# Mutating a minibinder against a DUF4375 domain-containing protein

The starting design, a 94-residue minibinder, rested its first helix and a long C-terminal loop against a mostly helical face of a DUF4375 domain-containing protein from Eubacteriales. All structures and outcomes here were computed, and none was checked by experiment.

Target sequence: MTYNAINELIASAESSGHENFWNYDGEIFMLFYDKFQYTPYADIPDTAFMYMEINNWQGMSVRCGVWQYYESGSFQKGKFERVISFLKTNGEKEMADIYACGIHDYANEKYQQNFDYPEEWFDETERVDKWISDYEKYIFKWMYDLIIAHKSDVLALGEA

Starting binder sequence: SPRFRLDVRLAALSLEAALNDPDLDDDTRELIEEIKDFIEGLDDEDERVGYSDIADALGVDVDDVLDALDAVKEYHAKRGLPNAGLYVFQRGPR

Here is the predicted structure of the unmutated complex.
């Protein structure tokens, strides 16, 4: 994506404000994914990494139930720990605590034939789903604030 | 829904990325290509894609669909890559 295209996207999102960020969140996700889909996630910068993970966490909850986010992520070593660490370090203890509730050993080989996960795991992810639903505006503002606070880093991803 | 359209685009990108795996057998590679073509043809008004829906549409066993999608997950996990694109696929009865 060119610097000019990124600049137009971010400027439009910023001028629209956090309450309208749902109109831009998908395009900003695609900006990061197009840039980093072949980059080991350990090497992806914090802003892009955290944006993609929280956007997916929220999006999976709305579409499919958040348990699928945790199931898929269980194959990716160290991912959940990095999300939790960032959230705690940046004053988001409540979000970090609720995010942690859904983490389970979905990738364990014993479940890969029949997907017979323990029922209590779904009780926990249903609690996470409820929090995500109740805090929808908070999560979108959080994503907005993340992008705006690091706008120069996002623009630096563009090529001339 | 707008989120479904995003998830379809992400799934298509993740499926395409896995086709770069040199260790993929020919049958799995072909099935990944067919799954990609199927989801790219979905209506924007759809809200989910079931594994049985894919299997029925492609005339294959649902276990083959599961194996193909697991191969995509393993491609990304093995390389430590973001695997944002398989969220469109409904797994199991939940």
């Amino acid at each position: 994506m060119t610097y000019n295209a990124i600049n137009e996207l971010i400027a439009s999102a910023e001028s629209s404000g956090h309450e309208n960020f749902w109109n831009y969140d998908g395009e900003i996700f695609m900006l990061f994914y197009d840039k980093f889909q072949y980059t080991p996630y350990a090497d992806i910068p914090d802003t892009a990494f955290m944006y993609m993970e929280i956007n997916n966490w929220q999006g999976m909850s709305v579409r499919c139930g958040v348990w699928q986010y945790y199931e898929s992520g269980s194959f990716q070593k160290g991912k959940f720990e990095r999300v939790i660490s960032f959230l705690k370090t940046n004053g988001e203890k409540e979000m970090a605590d609720i995010y942690a509730c859904g983490i389970h050993d979905y990738a364990n080989e014993k479940y890969q034939q029949n997907f017979d996960y323990p029922e209590e795991w779904f009780d926990e992810t249903e609690r996470v789903d409820k929090w995500i639903s109740d805090y929808e505006k908070y999560i979108f503002k959080w994503m907005y604030d993340l992008i705006i606070a690091h706008k120069s880093d996002v623009l630096a991803l563009g090529e001339a | 829904s707008p989120r479904f359209r995003l998830d379809v685009r992400l799934a298509a990108l993740s499926l395409e990325a896995a086709l770069n795996d040199p260790d993929l057998d020919d049958d799995t590679r072909e099935l990944i290509e067919e799954i990609k073509d199927f989801i790219e043809g979905l209506d924007d008004e759809d809200e989910r894609v079931g594994y049985s829906d894919i299997a029925d549409a492609l005339g294959v066993d649902v276990d083959d669909v599961l194996d193909a999608l697991d191969a995509v997950k393993e491609y990304h996990a093995k390389r430590g890559l973001p695997n944002a694109g398989l969220y469109v696929f409904q797994r199991g009865p939940r």

On the binder's helix 1, L6, L10 and L13 covered a hydrophobic patch around target F29, M30 and Y33, while R3 hydrogen-bonded to target N55 and N56. The binder's loop ran from target Y41, past Y33, to W67. Each design was compared with the parent sequence, the best one up to that point.

## A84Y

Binder A84, in the loop, lay against target F29 and Y33. With tyrosine there, the design was predicted to bind more tightly and became the parent sequence. Y84 kept both partners, reached target M52, E53 and N56, and hydrogen-bonded to E53. The ring probably filled space that alanine had left empty.

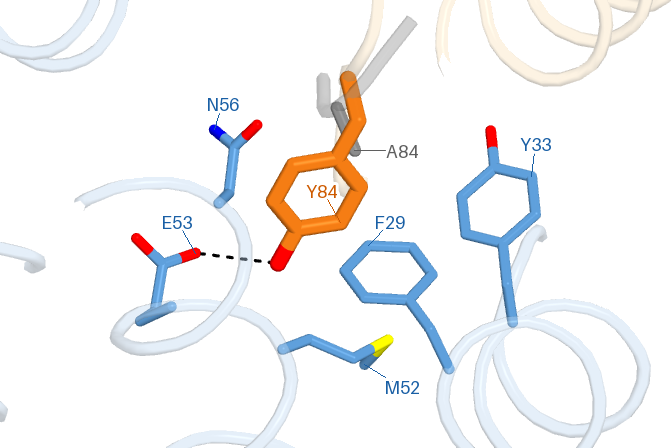
A84Y beside target F29, Y33, M52, E53 and N56, with the old side chain gray, the new one orange and target residues blue. Here and below, any dashes link polar atoms that lie close in one sampled model; the text follows the consensus of the predictions, so the two can differ.

## R3L, L10V, R48E and Y84M

Binder R3 bonded to target N55 and N56, L10 covered F29, M30 and Y33, R48 bonded to the R63 backbone, and Y84 bonded to E53. Replacing all four was predicted to be harmless, and the parent sequence stayed. M84 retained most of tyrosine's packing, but those hydrogen bonds vanished and V10 held only target Y33. The contacts do not explain why these losses were tolerated.

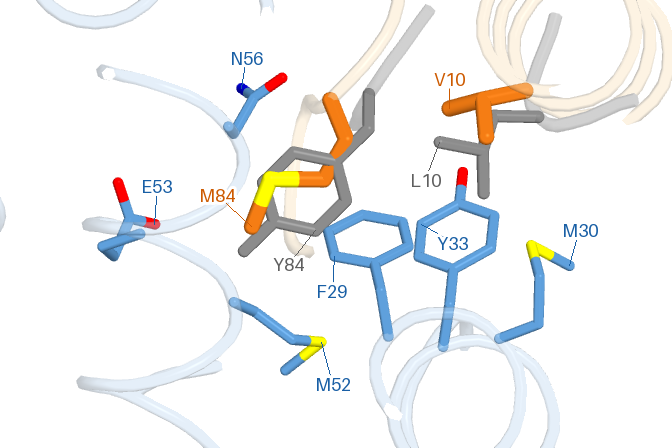
Y84M and L10V with target F29, M30, Y33, M52, E53 and N56.

## R48N

Binder loop residue R48, hydrogen-bonded to the backbone of target R63, was now changed alone. The prediction was essentially unchanged, and asparagine was not kept. N48 found no lasting partner, suggesting that the bond had contributed little.

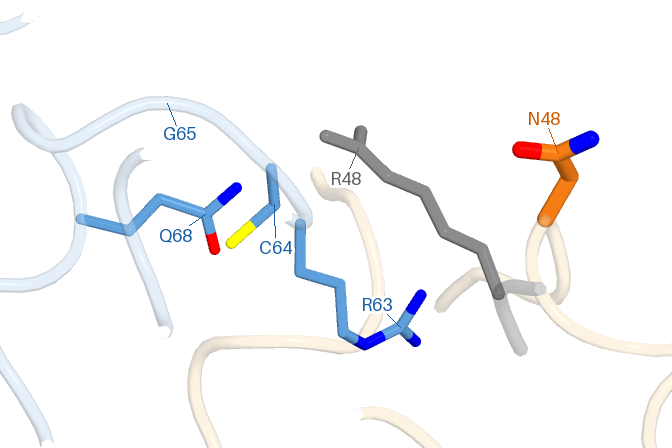
R48N near target R63, C64, G65 and Q68.

## F4Y and N20M

In helix 1, binder F4 leaned on target R63 and N20 grazed Y38. The double mutation came out behind in the prediction and was dropped. M20 settled against target Y38, but Y4 lost its contact, and binder R3 slipped from the N55 backbone and sat near the like-charged R63. Disturbing the start of the helix may have outweighed the added packing.

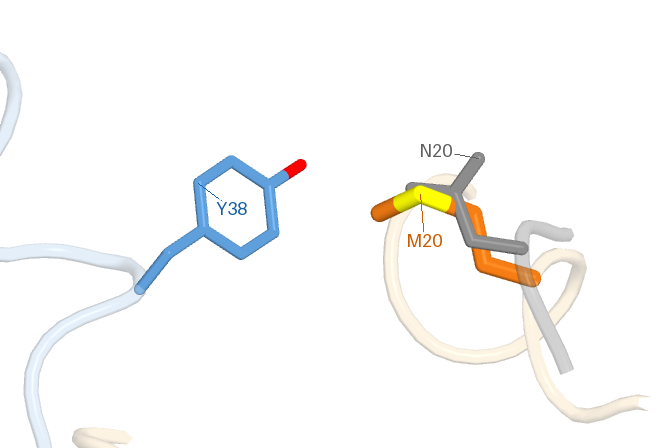
N20M beside target Y38.

## L6K, L13I, E47A and R79M

Binder L6 covered target G26, F29 and M30, and L13 met Y33 and Q37. E47 bonded through its backbone to target R63, while R79 brushed P40. This design was predicted to bind far more weakly and was discarded. K6 took up a hydrogen bond to target N55 as binder R3 lost its own, and I13 let go of Q37. A charge on the hydrophobic patch is a plausible culprit, though it was not tested alone.

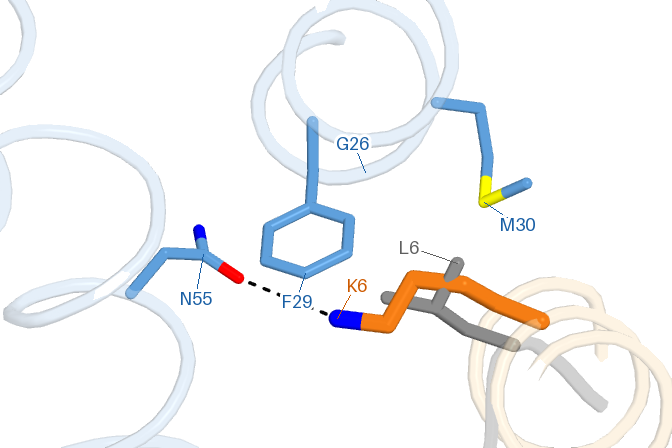
L6K among target G26, F29, M30 and N55.

## L6I

Binder L6, lying across target G26, F29 and M30, was exchanged for its isomer. The mutation was predicted to be harmful, so leucine stayed. I6 no longer reached target F29, and binder R3 lost its bond to the N55 backbone. Shape seemed to matter here, since isoleucine is similarly hydrophobic but branches closer to the backbone.

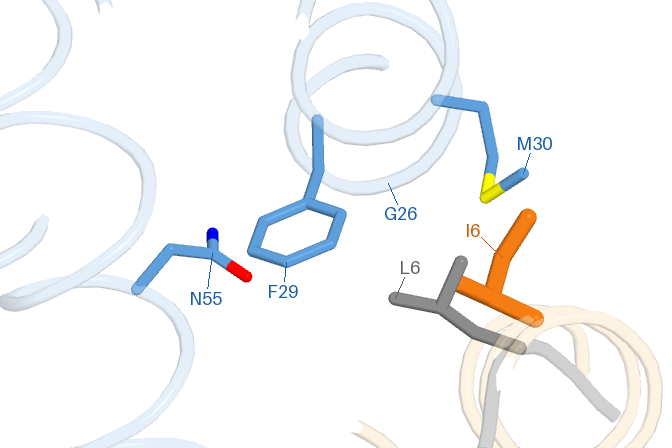
L6I with target G26, F29, M30 and N55.

## N20Q and A77P

Binder N20 only skimmed target Y38, as did A77, in helix 4, target F75. The pair came out far behind in the prediction and was rejected. Q20 remained marginal, while P77 pressed on target F75 and Q76, and binder L81 lost target P40. Proline cannot donate a helical backbone hydrogen bond, so it may have distorted helix 4 and the following loop.

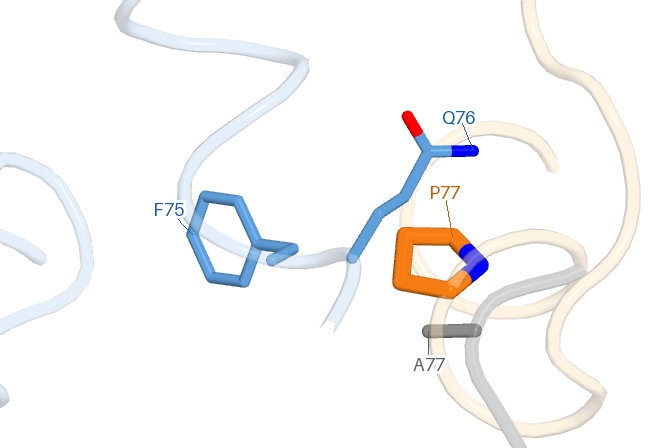
A77P next to target F75 and Q76.

## S14T and Y87E

Binder S14 lightly touched target Y33 and Q37, and Y87 rested on M60 and S72. Together the mutations were predicted to be helpful, giving a new parent sequence. T14 hydrogen-bonded to target Y33. E87 lay along target M60 and Q68, bonding to S72 and, through its backbone, to R63. Better polar pairing may explain the gain, but neither mutation can be credited separately.

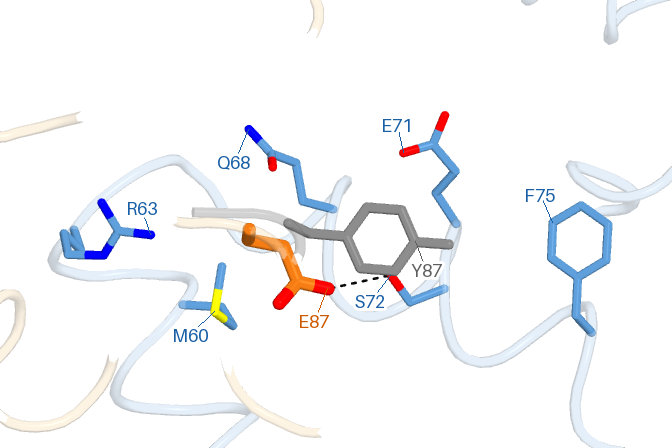
Y87E amid target M60, R63, Q68, E71, S72 and F75.

## N83L and Q90K

In the binder's loop, N83 grazed target Y33 and Q76, and Q90 had no regular partner. The design was predicted to bind more weakly, and the parent sequence stood. L83 only brushed target S72 and Q76, and K90 engaged nothing consistently. Binder R3 lost bonds to target N56 and the N55 backbone, a distant change with no evident local cause.

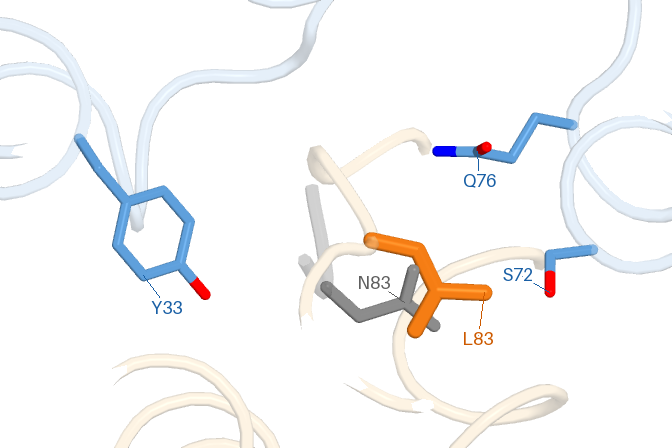
N83L near target Y33, S72 and Q76.

## A77V, N83L, Q90K and R91H

The same pair was next combined with mutations at binder A77, now without a lasting contact, and R91, which met target F115 and formed a salt bridge with E71. This combination came out ahead in the prediction and became the parent sequence. V77 nestled against target F75. H91 left the salt bridge, and K90 took it over, also contacting target Q68, while L83 stayed peripheral.

Given the previous design, A77V, R91H or both made the difference. Removing the arginine perhaps freed target E71 for the lysine.

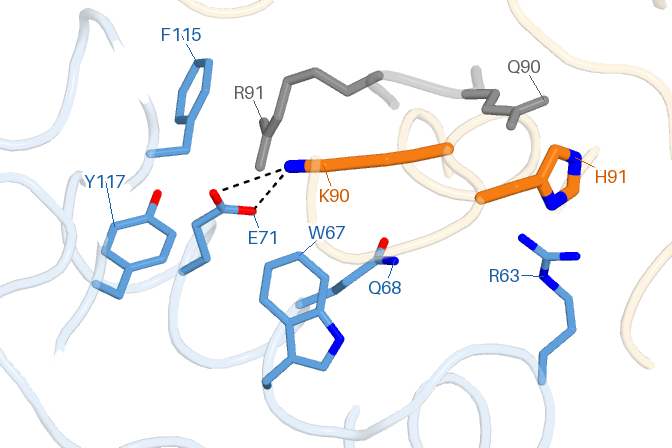
Q90K and R91H with target R63, W67, Q68, E71, F115 and Y117.

## K90H

Binder K90, which engaged target Q68 and E71, became histidine. The swap was predicted to be harmless but was not adopted. H90 made only glancing contacts, while binder R94 picked up target W67, F122 and E126. The tail may have compensated by settling differently.

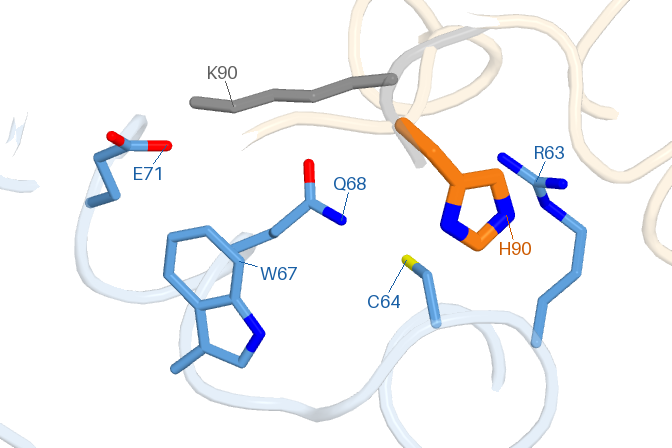
K90H near target R63, C64, W67, Q68 and E71.

## F89Y

Binder F89 had no persistent contact with the target. Adding a hydroxyl left the prediction about level, so phenylalanine remained. Y89 just reached target R63, and binder H91 replaced K90 as the partner of target E71, apparently an even trade.

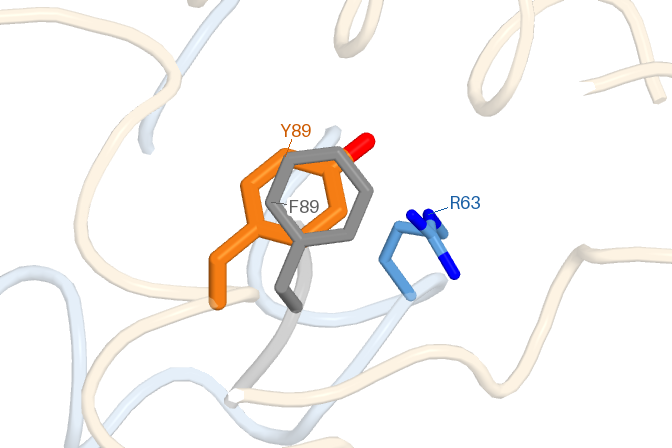
F89Y beside target R63.

## V88S and K90M

Binder V88 lay against target R63 and bonded to it through the backbone, while K90 held Q68 and E71. The design came out neither ahead nor behind in the prediction and was set aside. S88 added a side-chain hydrogen bond to target R63, M90 disengaged, and binder H91 moved onto target W67 and Q68. Again the lysine's salt bridge looked dispensable.

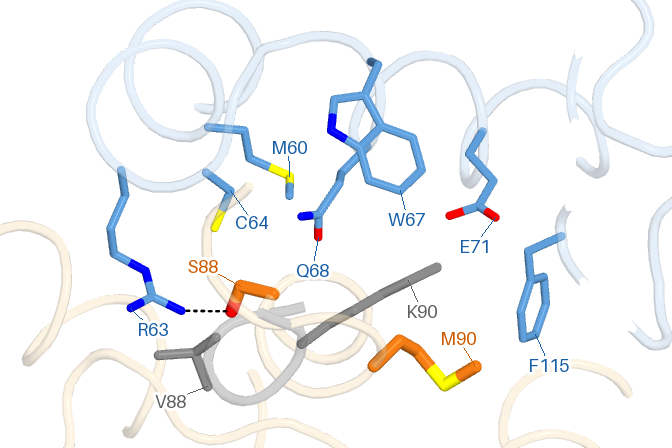
V88S and K90M with target M60, R63, C64, W67, Q68, E71 and F115.

## V49T, G80N, E87F and K90M

Binder V49 had no stable partner, G80 paired backbones with target Y41, E87 bonded to S72, and K90 to E71. Predicted binding scarcely moved, and the parent sequence was retained. T49 and M90 made no lasting contact, while N80 preserved the backbone bond, which evidently did not require glycine. F87 lay against target E71, S72 and F75, perhaps substituting packing for the lost polar contacts.

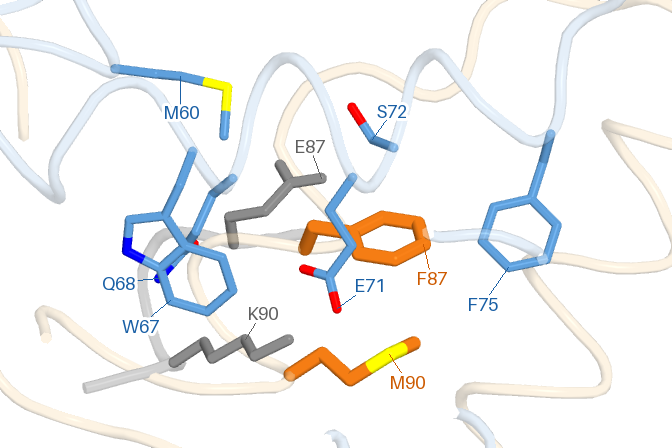
E87F and K90M near target M60, W67, Q68, E71, S72 and F75.

## L6A

Binder L6, still spanning target G26, F29 and M30, was trimmed to alanine. Weaker binding was predicted, and the mutation was dropped. A6 touched only target G26, and binder R3 shifted from target N56 and G59 toward D25. Leucine probably both covered the patch and helped position the helix.

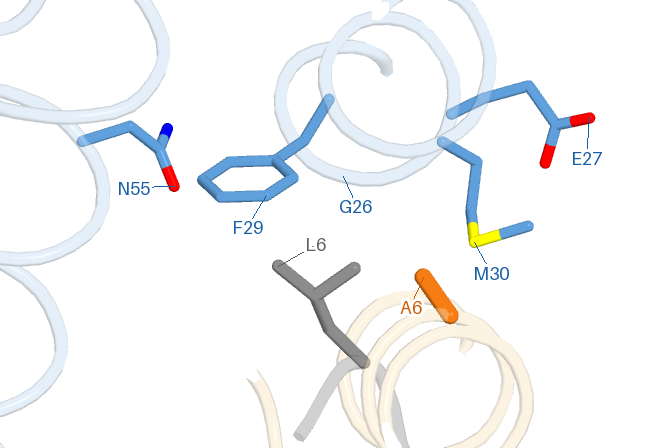
L6A with target G26, E27, F29, M30 and N55.

## L6T, V77Y, E87A and K90N

Binder L6 sat on the hydrophobic patch, V77 on target F75, E87 against M60, Q68 and S72, and K90 against Q68 and E71. The set was predicted to be harmless overall and was not carried forward. T6, like alanine, reached only target G26, and A87 largely withdrew. Y77, however, contacted target F75 and Q76 and hydrogen-bonded to S72, while N90 bonded to Q68. These contacts may have offset the loss of leucine.

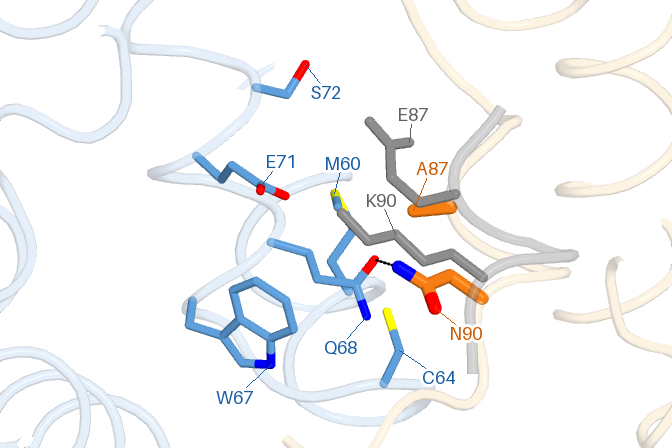
K90N and E87A beside target M60, C64, W67, Q68, E71 and S72.

## S14T, A77V, N83L, A84Y, Y87E, Q90K and R91H together

The best design carried these seven mutations and was predicted to bind far more tightly than the starting one.

Final binder sequence: SPRFRLDVRLAALTLEAALNDPDLDDDTRELIEEIKDFIEGLDDEDERVGYSDIADALGVDVDDVLDALDAVKEYHVKRGLPLYGLEVFKHGPR

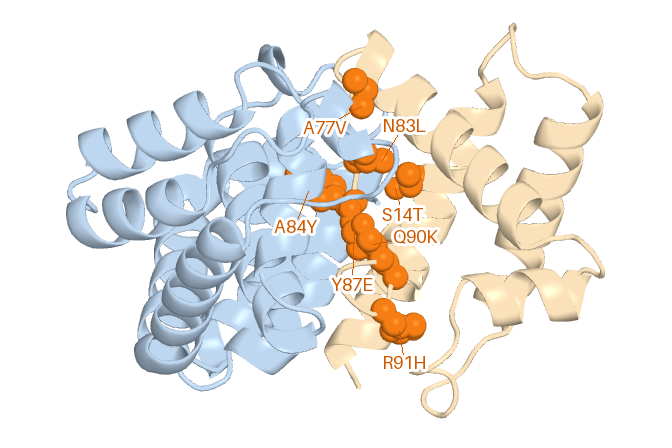
The final complex, with the target pale blue, the binder pale orange and side chains that differ from the start as orange spheres.

The predictions favored hydrophobic cover for target F29, M30 and Y33, supplied by binder L6, L10 and L13. Leucine was preferred at binder position 6. Position 84 favored a large side chain reaching toward target M52 and N56: tyrosine gave the only gain traced to a single mutation, though methionine was tolerated in combination.

Around this core, binder R3 bonded to target N55 and N56, T14 to Y33, and the G80 backbone to Y41, while V77 covered F75. Binder R3 often shifted in designs that fell behind, yet was replaceable in one combination. Binder positions 87 and 90, facing target Q68, E71 and S72, suited glutamate and lysine but accepted uncharged alternatives.

The predictions argued against isoleucine or alanine at binder position 6 and, less directly, against lysine there or proline in helix 4.